Biochemist: The site mixes exposed hydrophobic side chains with charged and polar groups, so a binder has to cover the greasy parts without stranding a charge. What are the molecules?

Structural biologist: The target is a putative phage abortive infection protein from Enterobacteriaceae, possibly just one domain of it, and the binder is a nanobody. All structures and binding effects here are computed, and none is measured.

Biochemist: Here is the target sequence: MNREQKLSHYYRFVYNLLKFIDGSNLSDVHKKKYVNILRAQLSDYELLMLFYNGQSPKGKKFIFYFEKYSLLDNLPVNKLIFKIHVVFCEKSAWGDNDEALRYFPQTD

And the starting nanobody: QVQLVESGGGLVQPGGRLRLSCAASGFTGGIKVMQWYRQSPGTERELVAAISLRSGITDYGDSVKGRFTISRDNAKTTVYLEMNSLKPEDTATYYCSARDRYNTYWGRGTQVTVSS

Here is the predicted structure of the unmutated complex.
Amino acid sequence: MNREQKLSHYYRFVYNLLKFIDGSNLSDVHKKKYVNILRAQLSDYELLMLFYNGQSPKGKKFIFYFEKYSLLDNLPVNKLIFKIHVVFCEKSAWGDNDEALRYFPQTD
Amino acid sequence: QVQLVESGGGLVQPGGRLRLSCAASGFTGGIKVMQWYRQSPGTERELVAAISLRSGITDYGDSVKGRFTISRDNAKTTVYLEMNSLKPEDTATYYCSARDRYNTYWGRGTQVTVSS
């Protein structure tokens, strides 16, 4: 199995886990709890790969979960290809990520 | 429908200047970022410069930083790429790109050739 096949399996696994939690009959509070446990398992590199996978036609379905659950809260903005790419997702995707939030209007 | 039309490409000598334009039409306030990419034969498409249409914040690829400047007009319908100190390595097809929340739109490209 080559690296592209391993990455495809990885993205599919993460997506299906998010979809399972989000589509459950759990309360929104419990859904967020389990998504936060999943997020805690993701390294900075994995978050970076998920972010840019979300900018592709195949991976754009991740954007909904990024924004609903603030999955990019801990993504280091200085590791983006261009820092301005922060605005590819809505503000809610970034949670309390202060570096990312500087790219969104705050007083206007 | 969003349409992106590039112009301003051409043949120029090393050390020369060009100004590319990308005129956007048909969008209804959803475009977040406009970008310039370039591609030479046999290479991958390279991100050159980007500008936020809302904030005016810019970013540049390392190979062009200090030589190229991206800007936008007041109506936020046209972006420009001022290319100074051009090198043969800058020879490529330059593509304008616009990004909304979920979709990326591409222009048809304009050729820039830097040759003695």

Numbering runs sequentially along each chain, with no antibody scheme. Each round is compared with the working design, the best so far. What comes of Q35E in the binder's CDR1 with D59P in CDR2?

Structural biologist: Predicted binding is weaker, so the starting design stays. Binder Q35 hydrogen-bonds to target H85, while D59 lies against target F82 and I84 and hydrogen-bonds to the K83 backbone. The variant has no reliable placement, and either substitution could be responsible.

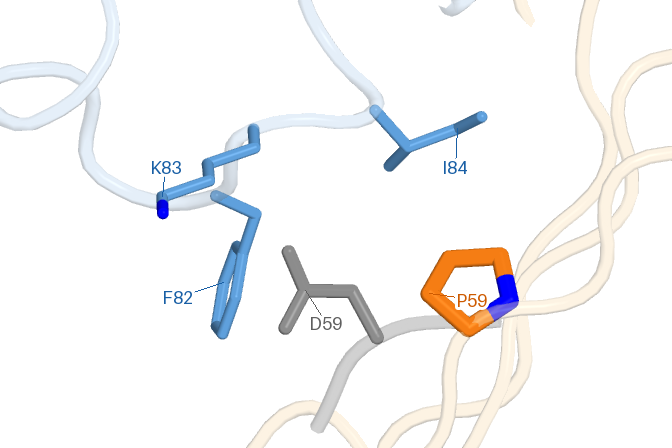
D59P near target F82, K83 and I84, with the old side chain gray, the new one orange and target residues blue. The close-ups each come from a single predicted structure, whose polar contacts are dashed; some don't hold up in repeat predictions, and the text doesn't count them.

Biochemist: What about R99W in CDR3?

Structural biologist: It is computed to be unfavorable, and we keep arginine. R99 hydrogen-bonds to target Q55 and rests against Q55 and F88. With tryptophan the binding arrangement is uncertain; perhaps a rigid ring cannot match arginine's flexible reach.

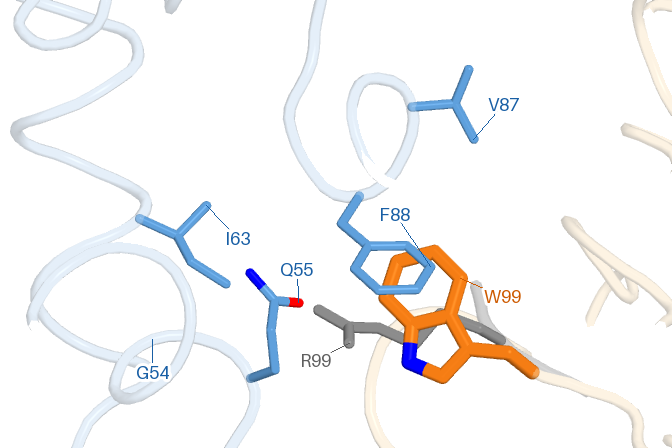
R99W with target G54, Q55, I63, V87 and F88.

Biochemist: And S55T in CDR2?

Structural biologist: That is predicted to boost binding and enters the working design. Serine has no consistent contact, whereas threonine meets target P105, plausibly through its extra methyl group. Binder R99 stops leaning on Q55 but gains a hydrogen bond to the F88 backbone. Binder R101 also settles against target E90, and binder N103 hydrogen-bonds to target K60.

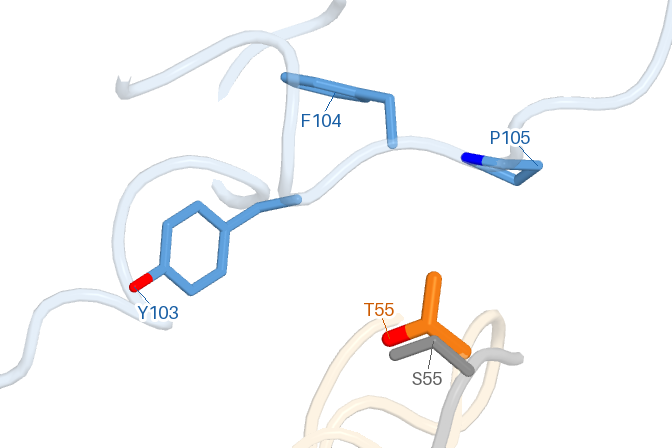
S55T with target Y103, F104 and P105.

Biochemist: How does K32R in CDR1 fare?

Structural biologist: It underperforms in silico, so lysine stays. Both form a salt bridge with target E90, but lysine hydrogen-bonds to the V87 backbone and arginine to that of F88. Binder R99 loses its own bond to that backbone, which suggests the arginines compete.

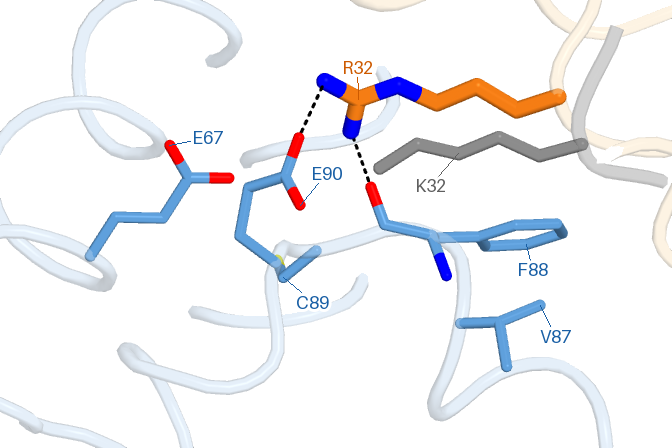
K32R with target E67, V87, F88, C89 and E90.

Biochemist: Take R99L with N103G, both in the binder's CDR3.

Structural biologist: The pair is predicted to diminish binding and is dropped. Leucine still touches target F88 but cannot hydrogen-bond to Q55 or the F88 backbone, and glycine gives up the bond to K60. The binder's K32 bond to V87, V33 contact with F88 and R101 salt bridge to E67 also go. We cannot divide the cost between the substitutions.

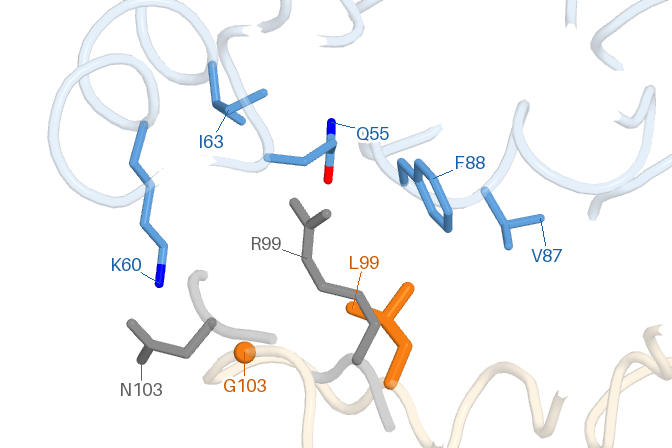
R99L and N103G with target Q55, K60, I63, V87 and F88.

Biochemist: What does A50Y do in CDR2?

Structural biologist: Predicted binding is much weaker, and alanine stays. Its methyl group sits against target F82, while the tyrosine variant finds no dependable fit. There is probably too little room for a ring.

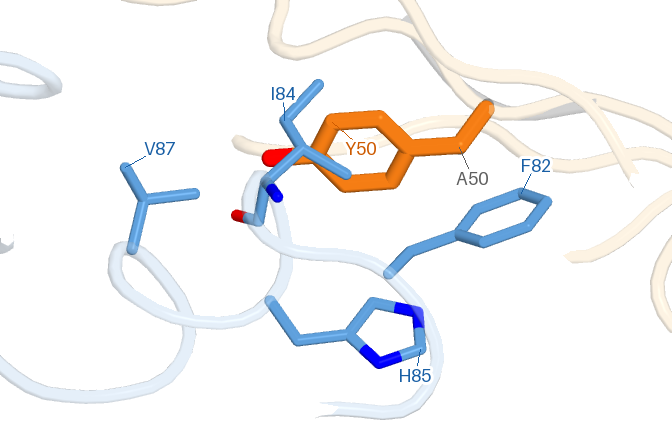
A50Y, laid onto the earlier design's pose, with target F82, I84, H85 and V87.

Biochemist: And Y102F in the binder's CDR3?

Structural biologist: It is predicted to be harmless but brings no gain, so tyrosine remains. Here tyrosine only grazes target K60, whereas phenylalanine lies against I63 and F64. The hydroxyl seems dispensable, though the new contacts do not translate into an advantage.

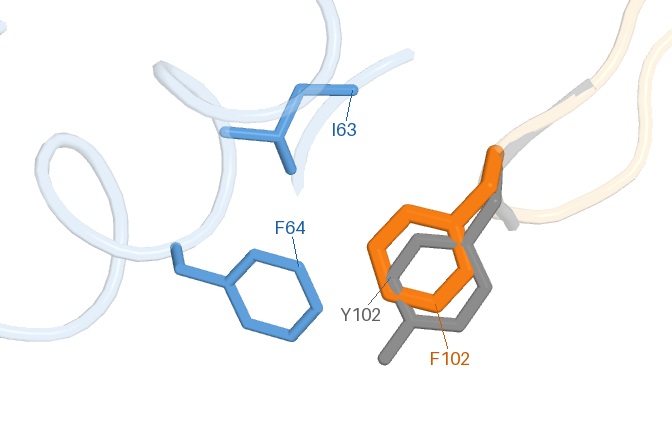
Y102F with target I63 and F64.

Biochemist: How about R54H with D59Y, both in CDR2?

Structural biologist: Together they are computed to be strongly unfavorable, and neither is kept. Binder R54 touches target P105, and D59 holds the stretch from F82 to I84. The variant cannot be placed with confidence. Either ring might fit poorly, but this round cannot say which.

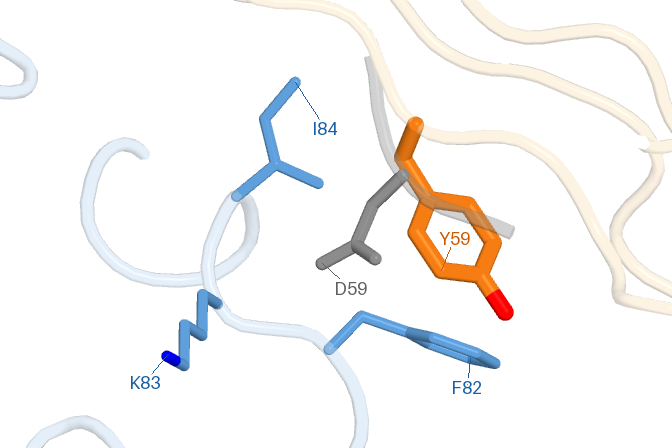
D59Y with target F82, K83 and I84.

Biochemist: What happens with T58L, also in CDR2?

Structural biologist: It is predicted to be harmful, so threonine stays. Neither residue makes lasting contact with the target, and the contacts leave this result unexplained.

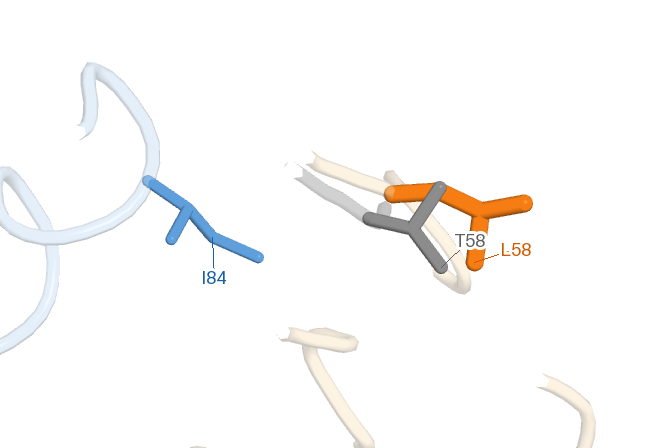
T58L with target I84.

Biochemist: And T55V in the binder?

Structural biologist: Predicted binding is weaker, and we retain threonine. Valine has nearly the same shape and still meets target P105, but binder K32 and R99 lose their bonds to the V87 and F88 backbone. The hydroxyl may help position the binder indirectly.

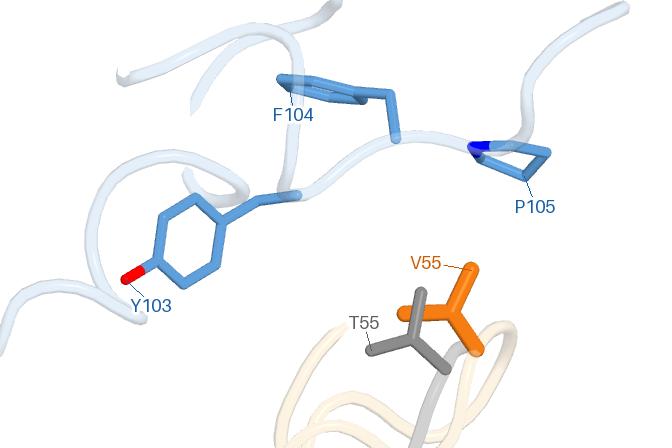
T55V with target Y103, F104 and P105.

Biochemist: What of R54L in CDR2?

Structural biologist: It outperforms the working design in silico and is carried forward. Arginine touches target P105, while leucine reaches both P105 and V87, a nonpolar pair that probably suits an uncharged side chain. Contact with target I84 also shifts from binder S52 and D59 to A50 and I57.

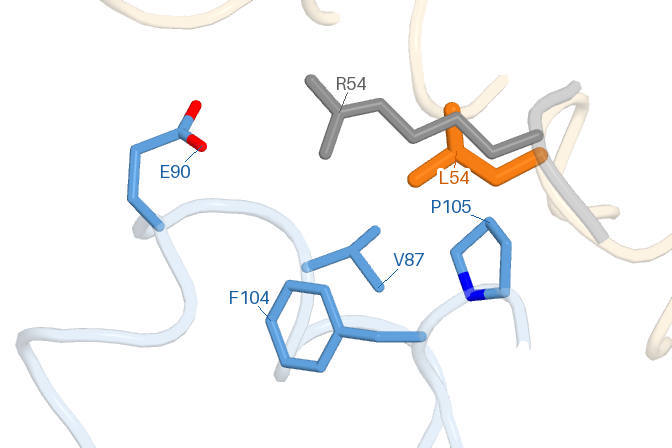
R54L with target V87, E90, F104 and P105.

Biochemist: Consider K32P in CDR1 with D59A in CDR2.

Structural biologist: That combination is computed to be unfavorable and is set aside. Proline still touches target V87, and alanine F82. But the E90 salt bridge and the hydrogen bonds to the V87 and K83 backbone disappear. Those polar losses are a likely cause, though we cannot apportion them.

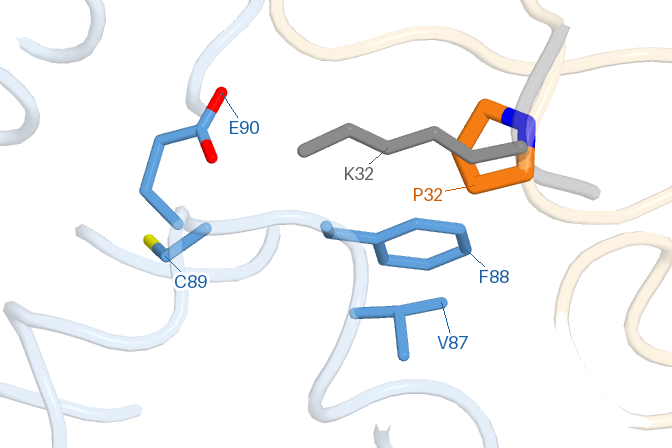
K32P with target V87, F88, C89 and E90.

Biochemist: And R101L in CDR3?

Structural biologist: It is predicted to diminish binding, so arginine stays. R101 forms salt bridges with target E67 and E90. Leucine keeps the nonpolar contact with E90 but pairs with neither carboxylate, suggesting that the charge matters.

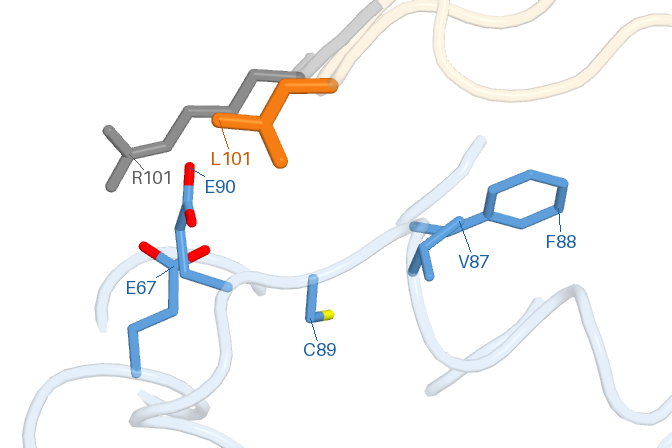
R101L with target E67, V87, F88, C89 and E90.

Biochemist: What about V33I in CDR1 with Y102L in CDR3?

Structural biologist: The pair is predicted to be helpful, and both join the working design. Valine touches target F88, while the longer isoleucine spans I84, V87 and F88. Tyrosine now rests on I63, and leucine adds F64. Binder T55 also reaches target F104. Fuller hydrophobic coverage is a reasonable explanation, but neither substitution earns separate credit.

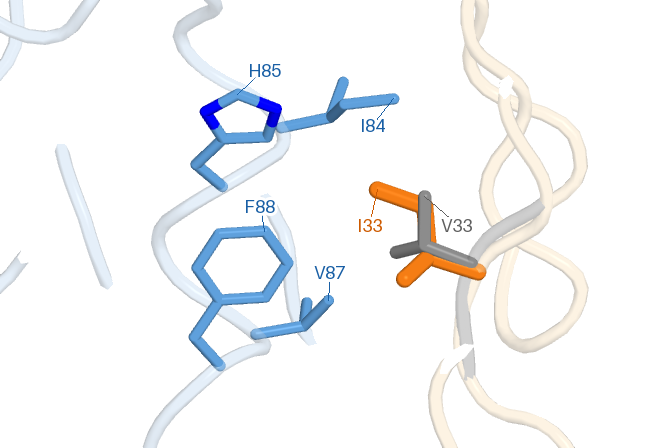
V33I with target I84, H85, V87 and F88.

Biochemist: How does L102D in the binder compare?

Structural biologist: It underperforms by a wide margin in silico, and leucine stays. Aspartate gives up target I63 and F64 and only brushes K60. A carboxylate is costly to strip of water and probably gets little back from this greasy patch.

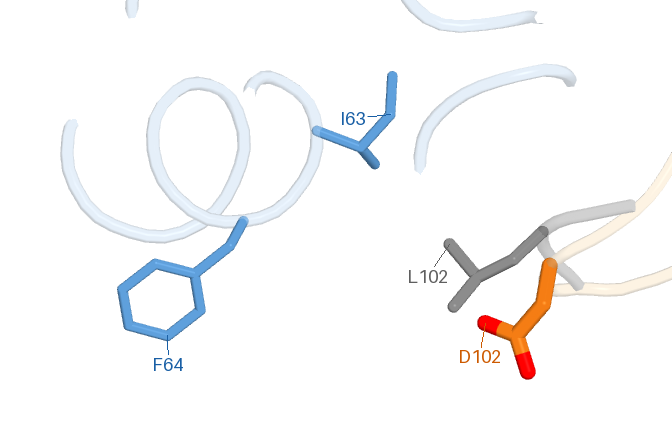
L102D with target I63 and F64.

Biochemist: And T55I in CDR2?

Structural biologist: Predicted binding is weaker, so we keep threonine. Isoleucine retains target P105 but trades F104 for Y103. Taken with serine and valine, this suggests the position benefits from having both a methyl group and a hydroxyl.

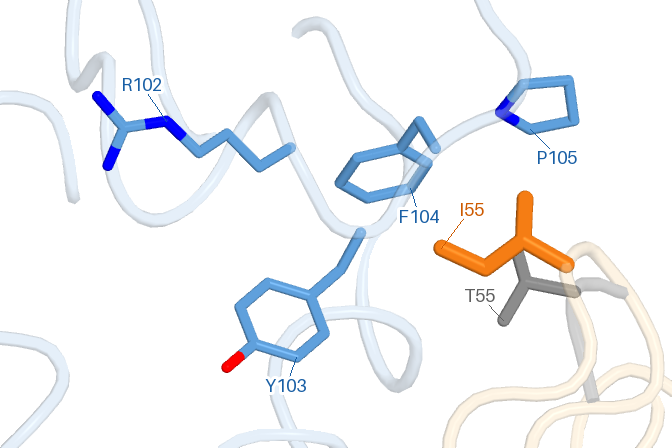
T55I with target R102, Y103, F104 and P105.

Biochemist: What does L102W do in CDR3?

Structural biologist: It is predicted to be harmful and is not adopted. Tryptophan touches target I63 and its backbone hydrogen-bonds to K60, while binder R99 regains close contact with Q55. But F64 is lost, perhaps because the large ring cannot settle where leucine does.

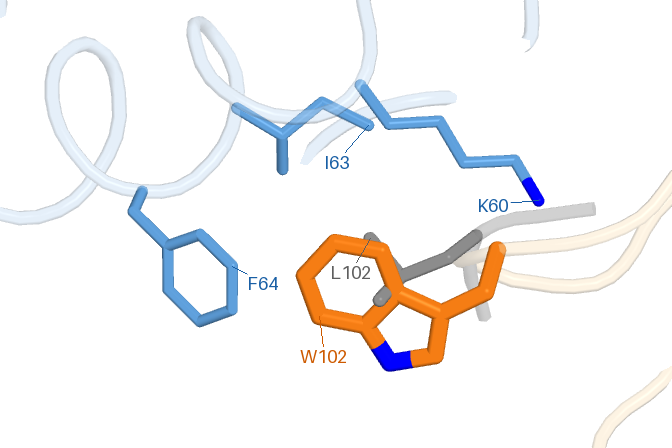
L102W with target K60, I63 and F64.

Biochemist: And I57Q in CDR2?

Structural biologist: That is predicted to boost binding, and it is kept. Isoleucine touches target I84 and Y103. Glutamine retains only Y103, but binder D59 gains a hydrogen bond to the I84 backbone. The unbranched, polar side chain may give its neighbor room to make that bond.

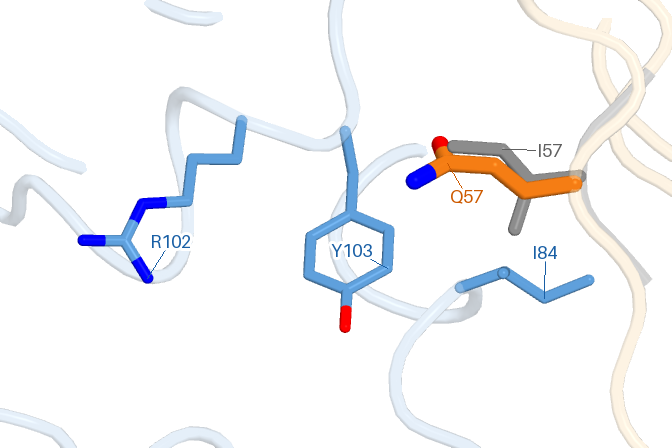
I57Q with target I84, R102 and Y103.

Biochemist: Which design is best overall?

Structural biologist: The one carrying V33I, R54L, S55T, I57Q and Y102L. Its predicted binding is far stronger than the starting design's, and its interface is modelled with confidence.

Its sequence is: QVQLVESGGGLVQPGGRLRLSCAASGFTGGIKIMQWYRQSPGTERELVAAISLLTGQTDYGDSVKGRFTISRDNAKTTVYLEMNSLKPEDTATYYCSARDRLNTYWGRGTQVTVSS

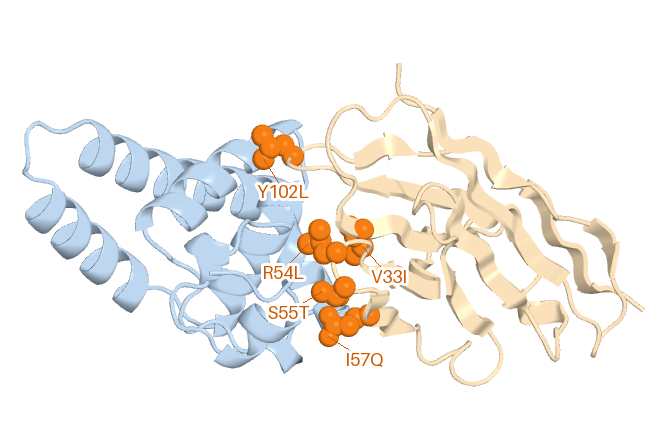
The final complex, with the target pale blue, the binder pale orange and side chains that differ from the start as orange spheres.

Biochemist: So what does this target want from a binder?

Structural biologist: The predictions favor moderately sized hydrophobic side chains on its nonpolar patches. Binder I33 covers target I84, V87 and F88, L54 covers V87 and P105, and L102 covers I63 and F64. Framework L47 and the small A50 meet target F82. Binder T55 suits target F104 and P105, and Q57 suits target Y103.

They also favor keeping the polar partners. Binder K32 pairs with target E90 and the V87 backbone, R101 with E67, and R99 with Q55 while resting on F88. Binder Q35, D59 and N103 hydrogen-bond to target H85, the K83 and I84 backbone, and K60, respectively, though these binder residues change only in paired substitutions.

In the binder, the predictions argue against large rings at 50 and 99, aspartate or tryptophan at 102, arginine at 32, valine or isoleucine at 55, leucine at 58, and giving up the positive charge at 101.